Q: The target is a HicB-like antitoxin of toxin-antitoxin system domain-containing protein from Chloroflexota.

Target sequence: MADCGAGACEAVMTVEDYLKLSYHLVITSDDEGYGVAISELPGCFTHAEKWEEIPEMVREAMGLWIQVMMQVGKTIPEPAPDRIEHPI

Starting minibinder: QRFFSKKTAKKFMKRFMEAFQDILENGEDEELREAAELFLQALKKYLYRKGLIKEEDMEKMSVEEVMKVLPKKFSPATVLTVVNIFAAVMQ

A model of the two together, with the target as the first chain:
């Protein structure tokens, strides 16, 4: 709760914190199942043979993407916010 | 992207492993080599956090050893995500 200090006050996000955010998925069916890309995370995608496997495959791919990118010092994109004027 | 075919995935994995190892061993571009080293260390830390390697392995494992672990523990689609992360880090 106390996340303020002298000069700068920034909460450090964990991988699990990012995984709770509302990222957008693009799911495309193909002959072998479903390809899934995470829109806000460039290059983060996976594939599931069955629909019910998608959540676990997505969490695995996102966890890997976010963990590695944080470790190499890259900024983790947050989900695109809802448009204030036209929320869908 | 057509990374979801098994044949295509194997082909990209092989090319990735060759490029990654070549940069680390023979790369003349110090910035690329340093980025590749950062990527290797980040990948090892991820594997350690997942319980797939031990702390002592983080210092000892070569890129070749790491690349053998990935296909054993992850789906081909997830391994292809590793390839895409590498490309992003090298930019």
């Amino acid at each position: 709760m106390a996340d303020c200090g002298a000069g700068a006050c920034e909460a450090v996000m964990t991988v699990e914190d990012y995984l709770k955010l509302s990222y957008h998925l693009v799911i495309t069916s193909d002959d072998e199942g479903y390809g899934v890309a995470i829109s806000e995370l460039p290059g983060c995608f996976t594939h599931a043979e069955k629909w019910e496997e998608i959540p676990e495959m997505v969490r695995e791919a996102m966890g890997l993407w976010i963990q590695v990118m944080m470790q190499v010092g890259k900024t983790i994109p947050e989900p695109a916010p809802d448009r204030i004027e036209h929320p869908i | 992207q057509r990374f979801f075919s098994k044949k295509t995935a194997k082909k990209f994995m092989k090319r990735f492993m060759e490029a990654f190892q070549d940069i680390l061993e023979n790369g003349e571009d110090e910035e690329l080599r340093e980025a590749a080293e950062l990527f290797l260390q980040a990948l090892k830390k991820y594997l350690y956090r997942k319980g797939l390697i031990k702390e002592e392995d983080m210092e000892k494992m070569s890129v070749e050893e790491v690349m053998k672990v990935l296909p054993k523990k992850f789906s081909p689609a997830t391994v292809l995500t590793v390839v895409n992360i590498f490309a992003a880090v090298m930019q």

All structures and binding outcomes here are computed predictions, not measurements.

What happens in the first trial, with the binder mutations Leu38Phe, Ala42Glu, Lys45Arg and Tyr46Arg?

A: Predicted affinity falls sharply, and the variant has no reliable placement on the target. In the starting binder, Ala42 rests against the target's Val68 and Gln71, and Tyr46 against its Leu64 and Gln67. Charged side chains may suit this partly hydrophobic helix face poorly, but the four mutations cannot be separated.

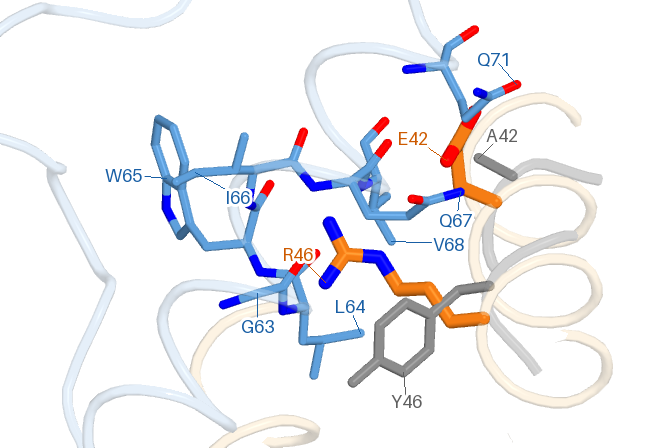
Tyr46Arg and Ala42Glu, overlaid on the earlier pose near target Leu64, Gln67, Val68 and Gln71, with old side chains gray, new ones orange and target residues blue. Here and below, any dashes link polar atoms that lie close in one sampled model; a bond that most other predictions lack is treated as absent in the text.

Q: What about Leu38His, Leu43Ser, Lys45His and Thr81Ala on the starting design?

A: These are expected to hurt badly, again leaving no trustworthy complex. Alanine lacks the hydroxyl with which binder Thr81 hydrogen-bonds to the backbone of target Phe45. Binder Leu43 only grazes target Leu64, though it could also support the binder's fold. No single cause stands out.

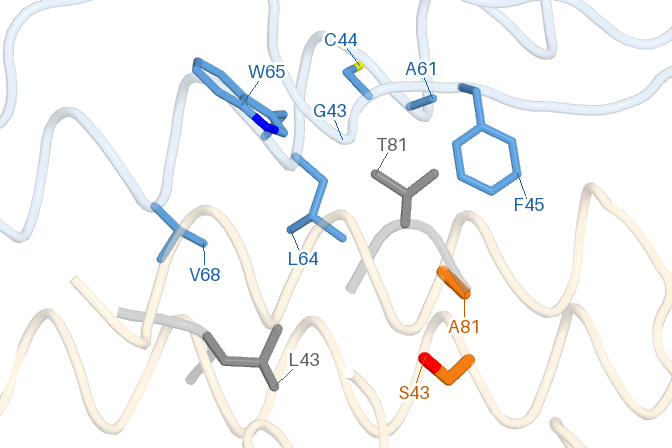
Thr81Ala and Leu43Ser, with target Phe45, Leu64 and Val68.

Q: And Leu38Asn alone?

A: It is superior by the score and becomes the working design. Leucine and asparagine at this spot in the binder's second helix both just brush target Val72, so the contacts do not explain the gain.

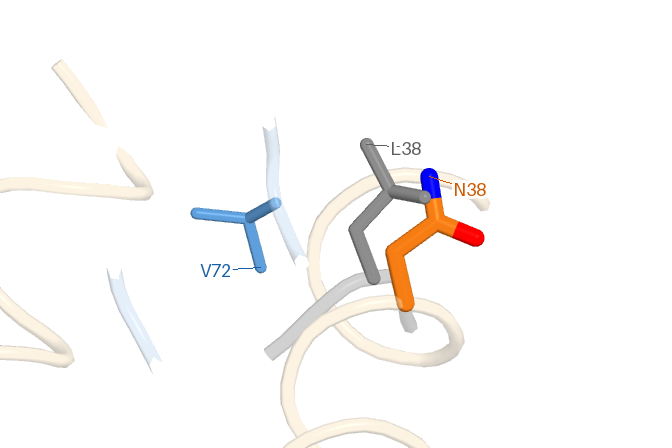
Leu38Asn beside target Val72.

Q: How do Asn38Ile, Ala42Asn, Leu43Tyr and Val89Tyr fare together?

A: Predicted affinity drops steeply, with no dependable binding arrangement. Binder Ala42 and Val89 fit against target Val68 and Val72 respectively, and larger replacements might crowd that helix, although this is only an inference. The set is discarded.

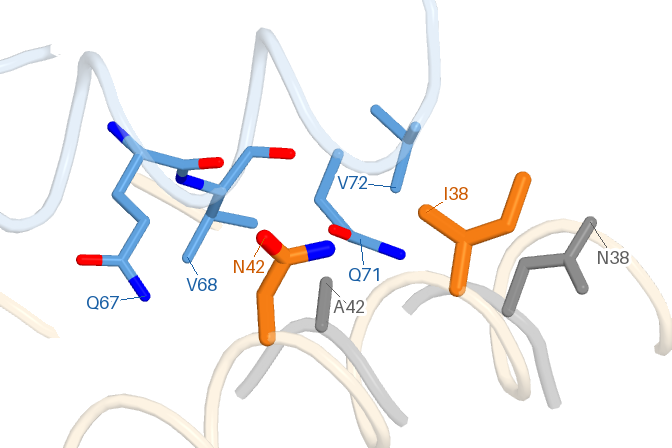
Ala42Asn and Asn38Ile, overlaid on the earlier pose near target Val68, Gln71 and Val72.

Q: What does Tyr46Arg do by itself?

A: It is far inferior by the score, so tyrosine stays. In the working design, the tyrosine lies along target Gly63, Leu64 and Gln67 and hydrogen-bonds to the backbone of target Glu60. Arginine keeps only the Leu64 and Gln67 contacts, and binder Phe4 also leaves target His47. A rigid ring tipped with a hydroxyl seems to cover the helix and reach its backbone better than a flexible, charged chain.

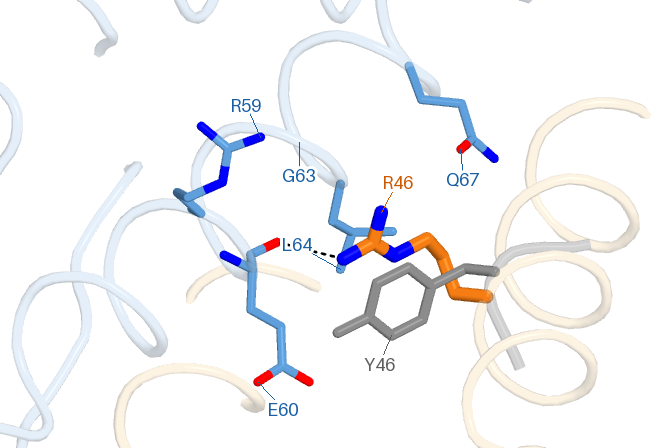
Tyr46Arg near target Glu60, Gly63, Leu64 and Gln67, with the old binder overlaid on the new pose.

Q: What comes of Glu59Pro, in the binder's third helix?

A: It is expected to hurt and is not kept. Neither residue makes lasting contact with the target, yet binder Phe4 loses target His47. Proline lacks a backbone NH and may disturb the helix, affecting the interface indirectly.

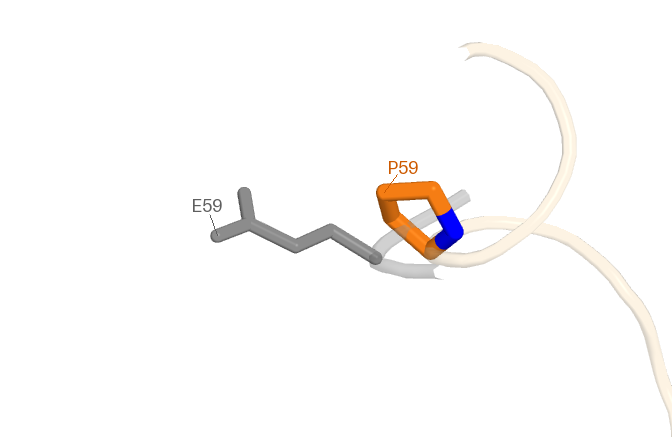
Glu59Pro, with no target residue close enough to draw.

Q: And Gln1Glu, at the binder's N-terminus?

A: Predicted affinity is essentially unchanged, and glutamine stays. Neither side chain holds on to the target. Binder Phe4 slips off target Phe45 at no evident cost.

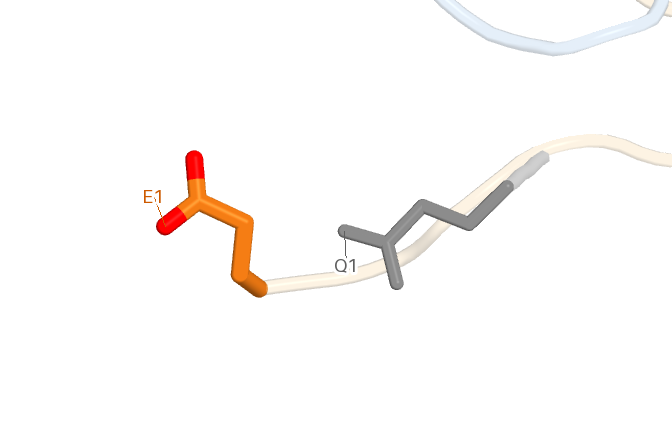
Gln1Glu, with the old binder overlaid on the new pose and no target residue within drawing range.

Q: The next trial combines Gln41Leu, Ala42Gly and Ile85Leu. What is the result?

A: Predicted affinity rises, and all three enter the working design. Binder Leu41 reaches target Gln71, which the glutamine did not, while Gly42 only skims the surface that alanine touched. In the binder's fifth helix, Leu85 keeps target Trp65, Val68 and Met69 but gives up Leu64.

Elsewhere, binder Asn38 settles against target Gln71 and Val72, and binder Leu43 against target Val68, while binder Asn84 loses its contact and hydrogen bond with target Gly43. Glycine may let the second helix sit closer, but the credit belongs to the group.

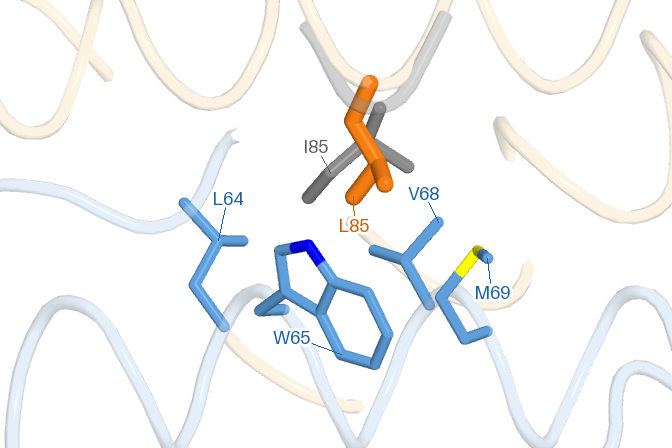
Ile85Leu among target Leu64, Trp65, Val68 and Met69.

Q: What about Phe4Leu, Ala35Gln and Arg49Phe?

A: They come out about level by the score and are not adopted. Binder Leu4 loses the phenylalanine's contact with target His47, and binder Gln35 only brushes the target. Replacing binder Arg49 removes a salt bridge to target Glu16, a hydrogen bond to Gln67 and contact with Val15, leaving a ring against Gln67. Those interactions may be dispensable, or the mutations may offset one another.

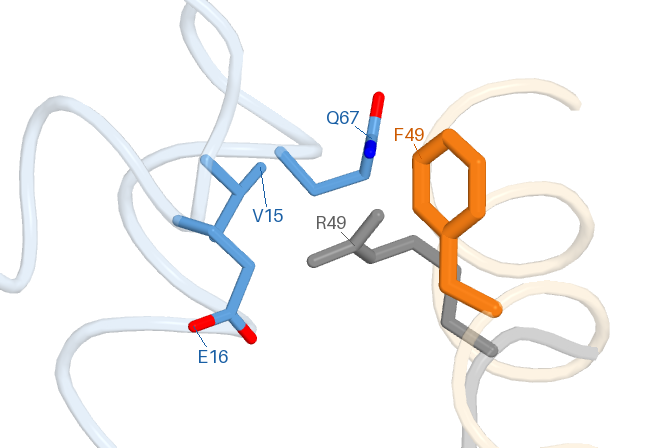
Arg49Phe near target Val15, Glu16 and Gln67.

Q: How do Thr8Arg, Asn38Leu, Phe74Leu and Thr81Val turn out?

A: Together they are expected to help, and all are carried forward. Binder Val81, similar in shape to threonine, trades a hydrogen bond to the backbone of target Phe45 for nonpolar contact with that residue. Binder Leu38 keeps target Gln71 and Val72 but drops asparagine's hydrogen bond to Gln71. Binder Leu74 stays against target Glu60, and position 8 remains away from the target.

Binder Phe39 also gains target Val72, Thr78 gains target Leu64, and the Ser75 backbone hydrogen-bonds to target Glu60, while binder Ala77 leaves target His47. Better hydrophobic fit may outweigh the lost hydrogen bonds, though no mutation is isolated.

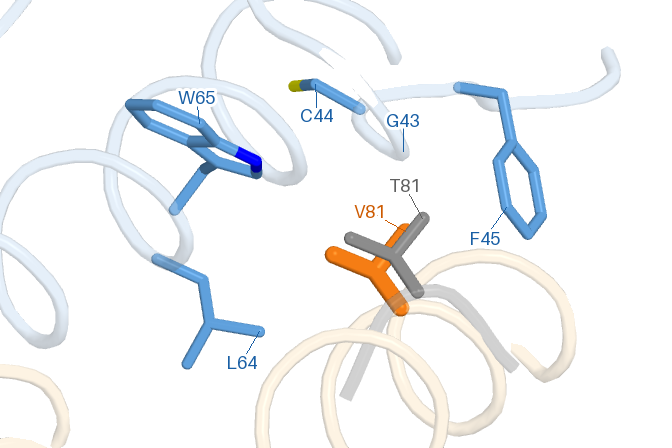
Thr81Val with target Gly43, Cys44, Phe45, Leu64 and Trp65.

Q: What does Arg2Lys do?

A: It is expected to make little difference, so arginine remains. In the binder's opening loop, arginine forms salt bridges with target Asp31 and Glu32, whereas lysine merely leans on Glu32. These probably exposed charge pairs seem to add little.

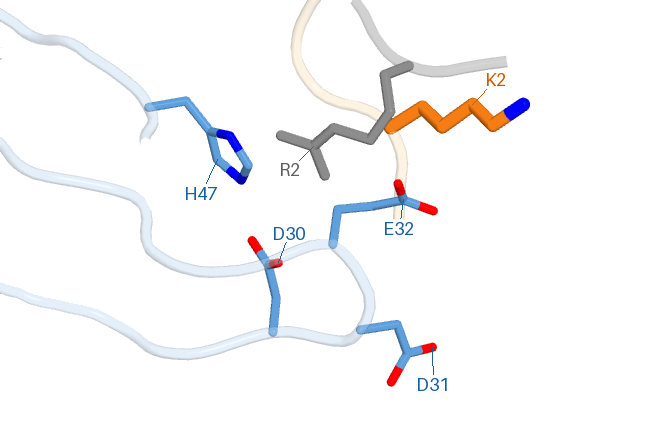
Arg2Lys near target Asp31 and Glu32.

Q: And Val89Ile?

A: Predicted affinity holds roughly steady, and valine is retained. The longer isoleucine keeps target Val72 and adds Met69, but binder Phe39 loses Val72, so the changes may cancel.

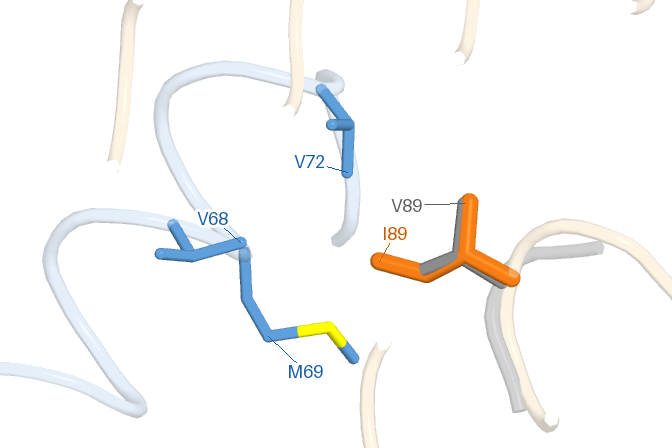
Val89Ile beside target Val68, Met69 and Val72.

Q: What follows from Leu85Trp?

A: Predicted affinity falls a long way, and leucine stays. Tryptophan touches the same target Trp65, Val68 and Met69 and extends to Val72, but binder Phe39 loses Val72 and binder Arg2 loses target Glu32. Although binder Val81 and Asn84 gain contacts, the large ring probably fits poorly where leucine or isoleucine sits comfortably. Touching more of the target does not guarantee a better fit.

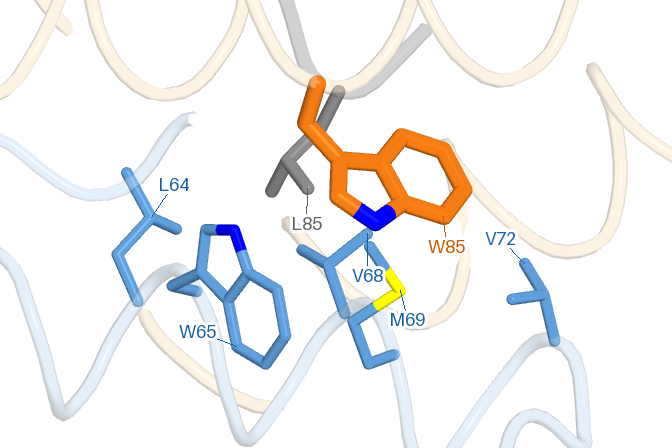
Leu85Trp among target Trp65, Val68, Met69 and Val72.

Q: How about Phe4Tyr, Leu38Ala, Lys73Asn and Val81Phe?

A: The combination is inferior by the score and is dropped. Binder Phe81 spreads across target Gly43, Cys44, Phe45, Ala61, Leu64 and Trp65, but its neighbours Thr78 and Leu80 lose target Leu64 and Phe45 respectively. Binder Tyr4 keeps target His47 and loses Phe45, while binder positions 38 and 73 keep their partners. The ring at 81 may displace the fifth helix, though the other mutations could contribute.

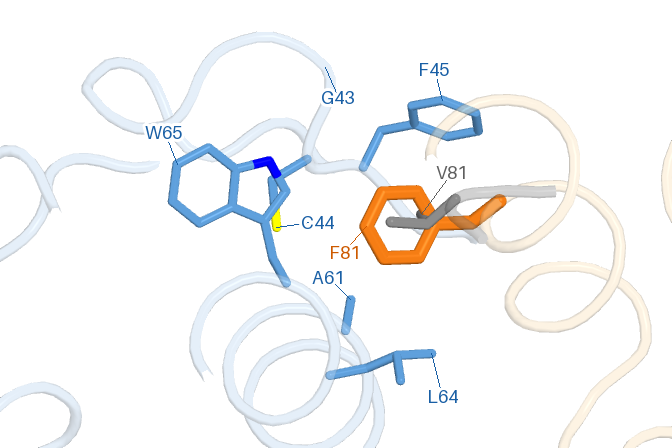
Val81Phe with target Gly43, Cys44, Phe45, Ala61, Leu64 and Trp65.

Q: What is the effect of Leu38Phe alone?

A: It is expected to hurt, so leucine remains. Phenylalanine keeps target Val72 but loses Gln71. Far away, binder Arg2 and Phe4 lose target Glu32 and Phe45, while binder Ala77 and Leu85 gain contacts. This suggests that the ring shifts how the binder sits.

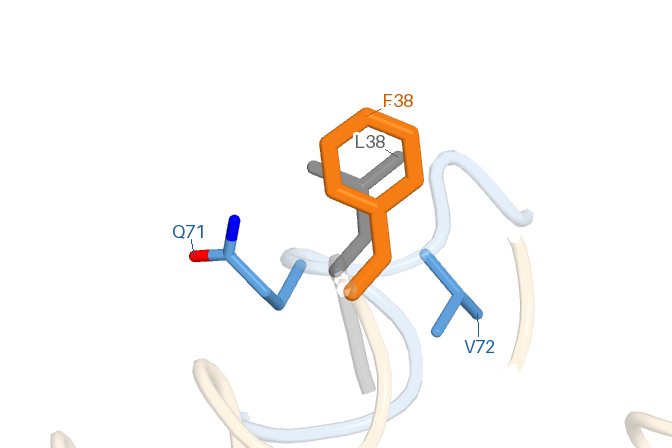
Leu38Phe beside target Gln71 and Val72.

Q: And Leu38His with Phe39Leu, Leu80Ile and Val89Leu?

A: This variant is much inferior by the score and is set aside. Binder His38 hydrogen-bonds to both the side chain and backbone of target Gln71, binder Lys6 gains a salt bridge to target Glu49, and binder Leu89 keeps target Val72. However, binder Leu39 no longer reaches Val72, and binder Ile80 and Phe4 both lose target Phe45. The new polar bonds apparently cannot make up for the lost hydrophobic cover, though the blame cannot be divided.

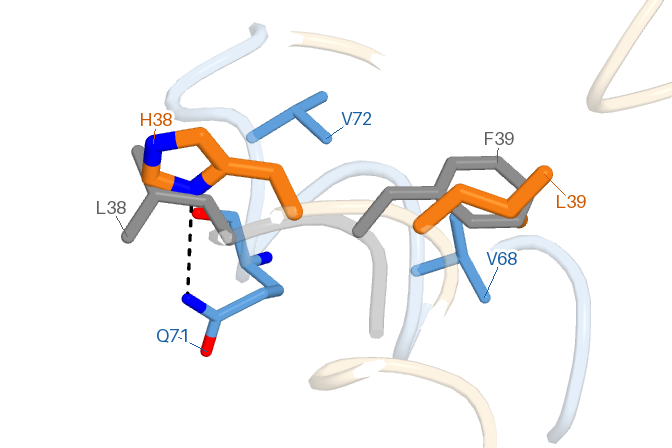
Leu38His and Phe39Leu near target Val68, Gln71 and Val72.

Q: What does Gly42Ser change?

A: Predicted affinity hardly moves, and glycine stays. Serine makes firmer contact with target Val68 and Gln71, and binder Thr78 gains a hydrogen bond to target Thr46. Meanwhile binder Phe39, Leu41 and Leu43 lose target Val72, Gln71 and Val68 respectively. Even a small side chain here seems to trade its neighbours' contacts for its own.

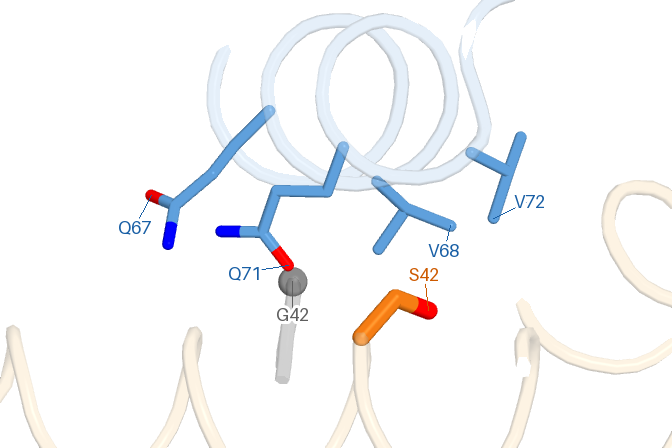
Gly42Ser facing target Gln67, Val68, Gln71 and Val72.

Q: How does Ala35Trp fare?

A: Predicted affinity falls, and the mutation is rejected. Tryptophan rests on target Val72, which alanine only grazes, but binder Arg2, Phe4 and Leu74 lose target Glu32, Phe45 and Glu60 respectively. Bulk at this edge may tilt the binder, at a cost that the new contacts do not repay.

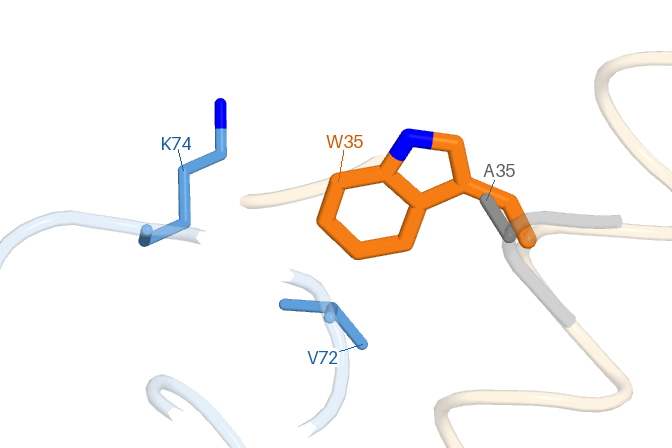
Ala35Trp near target Val72 and Lys74.

Q: What about Val82Ala?

A: It is superior by the score and joins the working design. Alanine still touches target Leu64, binder Leu43 now reaches that residue too, and binder Val81 gains target Trp65, while binder Arg2 loses some contact with target Glu32. Trimming the side chain plausibly lets the second and fifth helices close around Leu64. Alanine also favors a helix more than valine does.

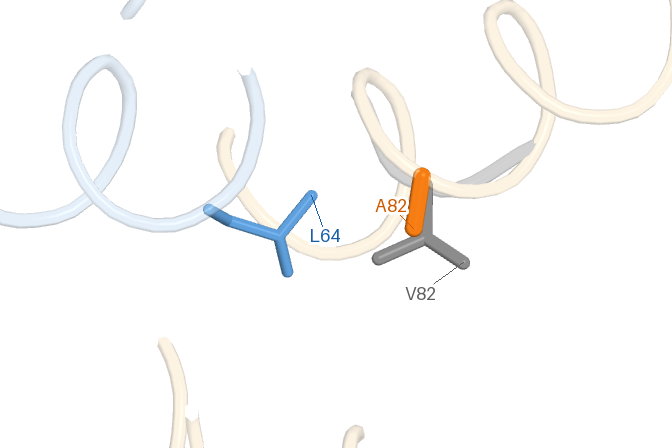
Val82Ala beside target Leu64.

Q: Which design is best overall?

A: The one just reached, which is far superior to the start by the score and has a confidently predicted interface. It carries Thr8Arg, Gln41Leu, Ala42Gly, Phe74Leu, Thr81Val, Val82Ala and Ile85Leu, with position 38 back at leucine.

Final sequence: QRFFSKKRAKKFMKRFMEAFQDILENGEDEELREAAELFLLGLKKYLYRKGLIKEEDMEKMSVEEVMKVLPKKLSPATVLVAVNLFAAVMQ

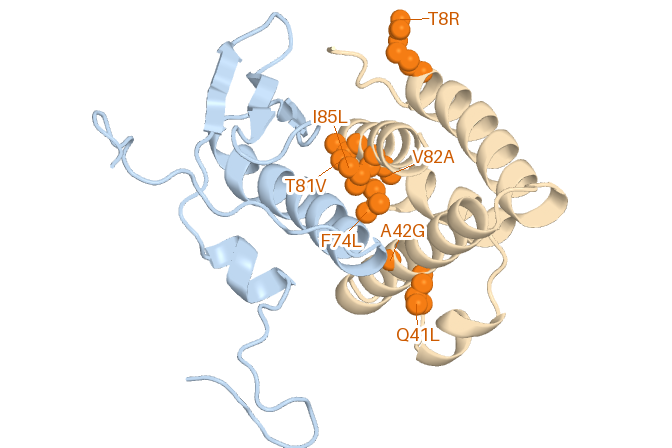
The whole final complex, with the target pale blue, the binder pale orange and side chains that differ from the start as orange spheres.

Q: What does this target want from a binder?

A: The predictions favor close, mostly hydrophobic cover of the target helix bearing Leu64, Trp65, Val68, Met69 and Val72, and of the strand at Phe45. The binder's second helix supplies Leu38, Phe39, Leu41 and Leu43, and its fifth supplies Leu80, Val81, Leu85 and Val89. Aliphatic side chains of moderate size suit most of these sites, with small residues at binder positions 42 and 82. Asparagine also serves at 38, and isoleucine at 89.

Among the polar contacts, binder Tyr46 has the clearest support, with its ring on target Leu64 and its hydroxyl at the backbone of Glu60. Binder Ser75 and Thr78 also hydrogen-bond to that glutamate, while the salt bridges from binder Arg2 and Arg49 appear less important.

The predictions disfavor arginine at binder position 46, proline at 59, and large rings at 35, 38, 85 and possibly 81. They favor side chains that fit the target while leaving their neighbours' contacts in place.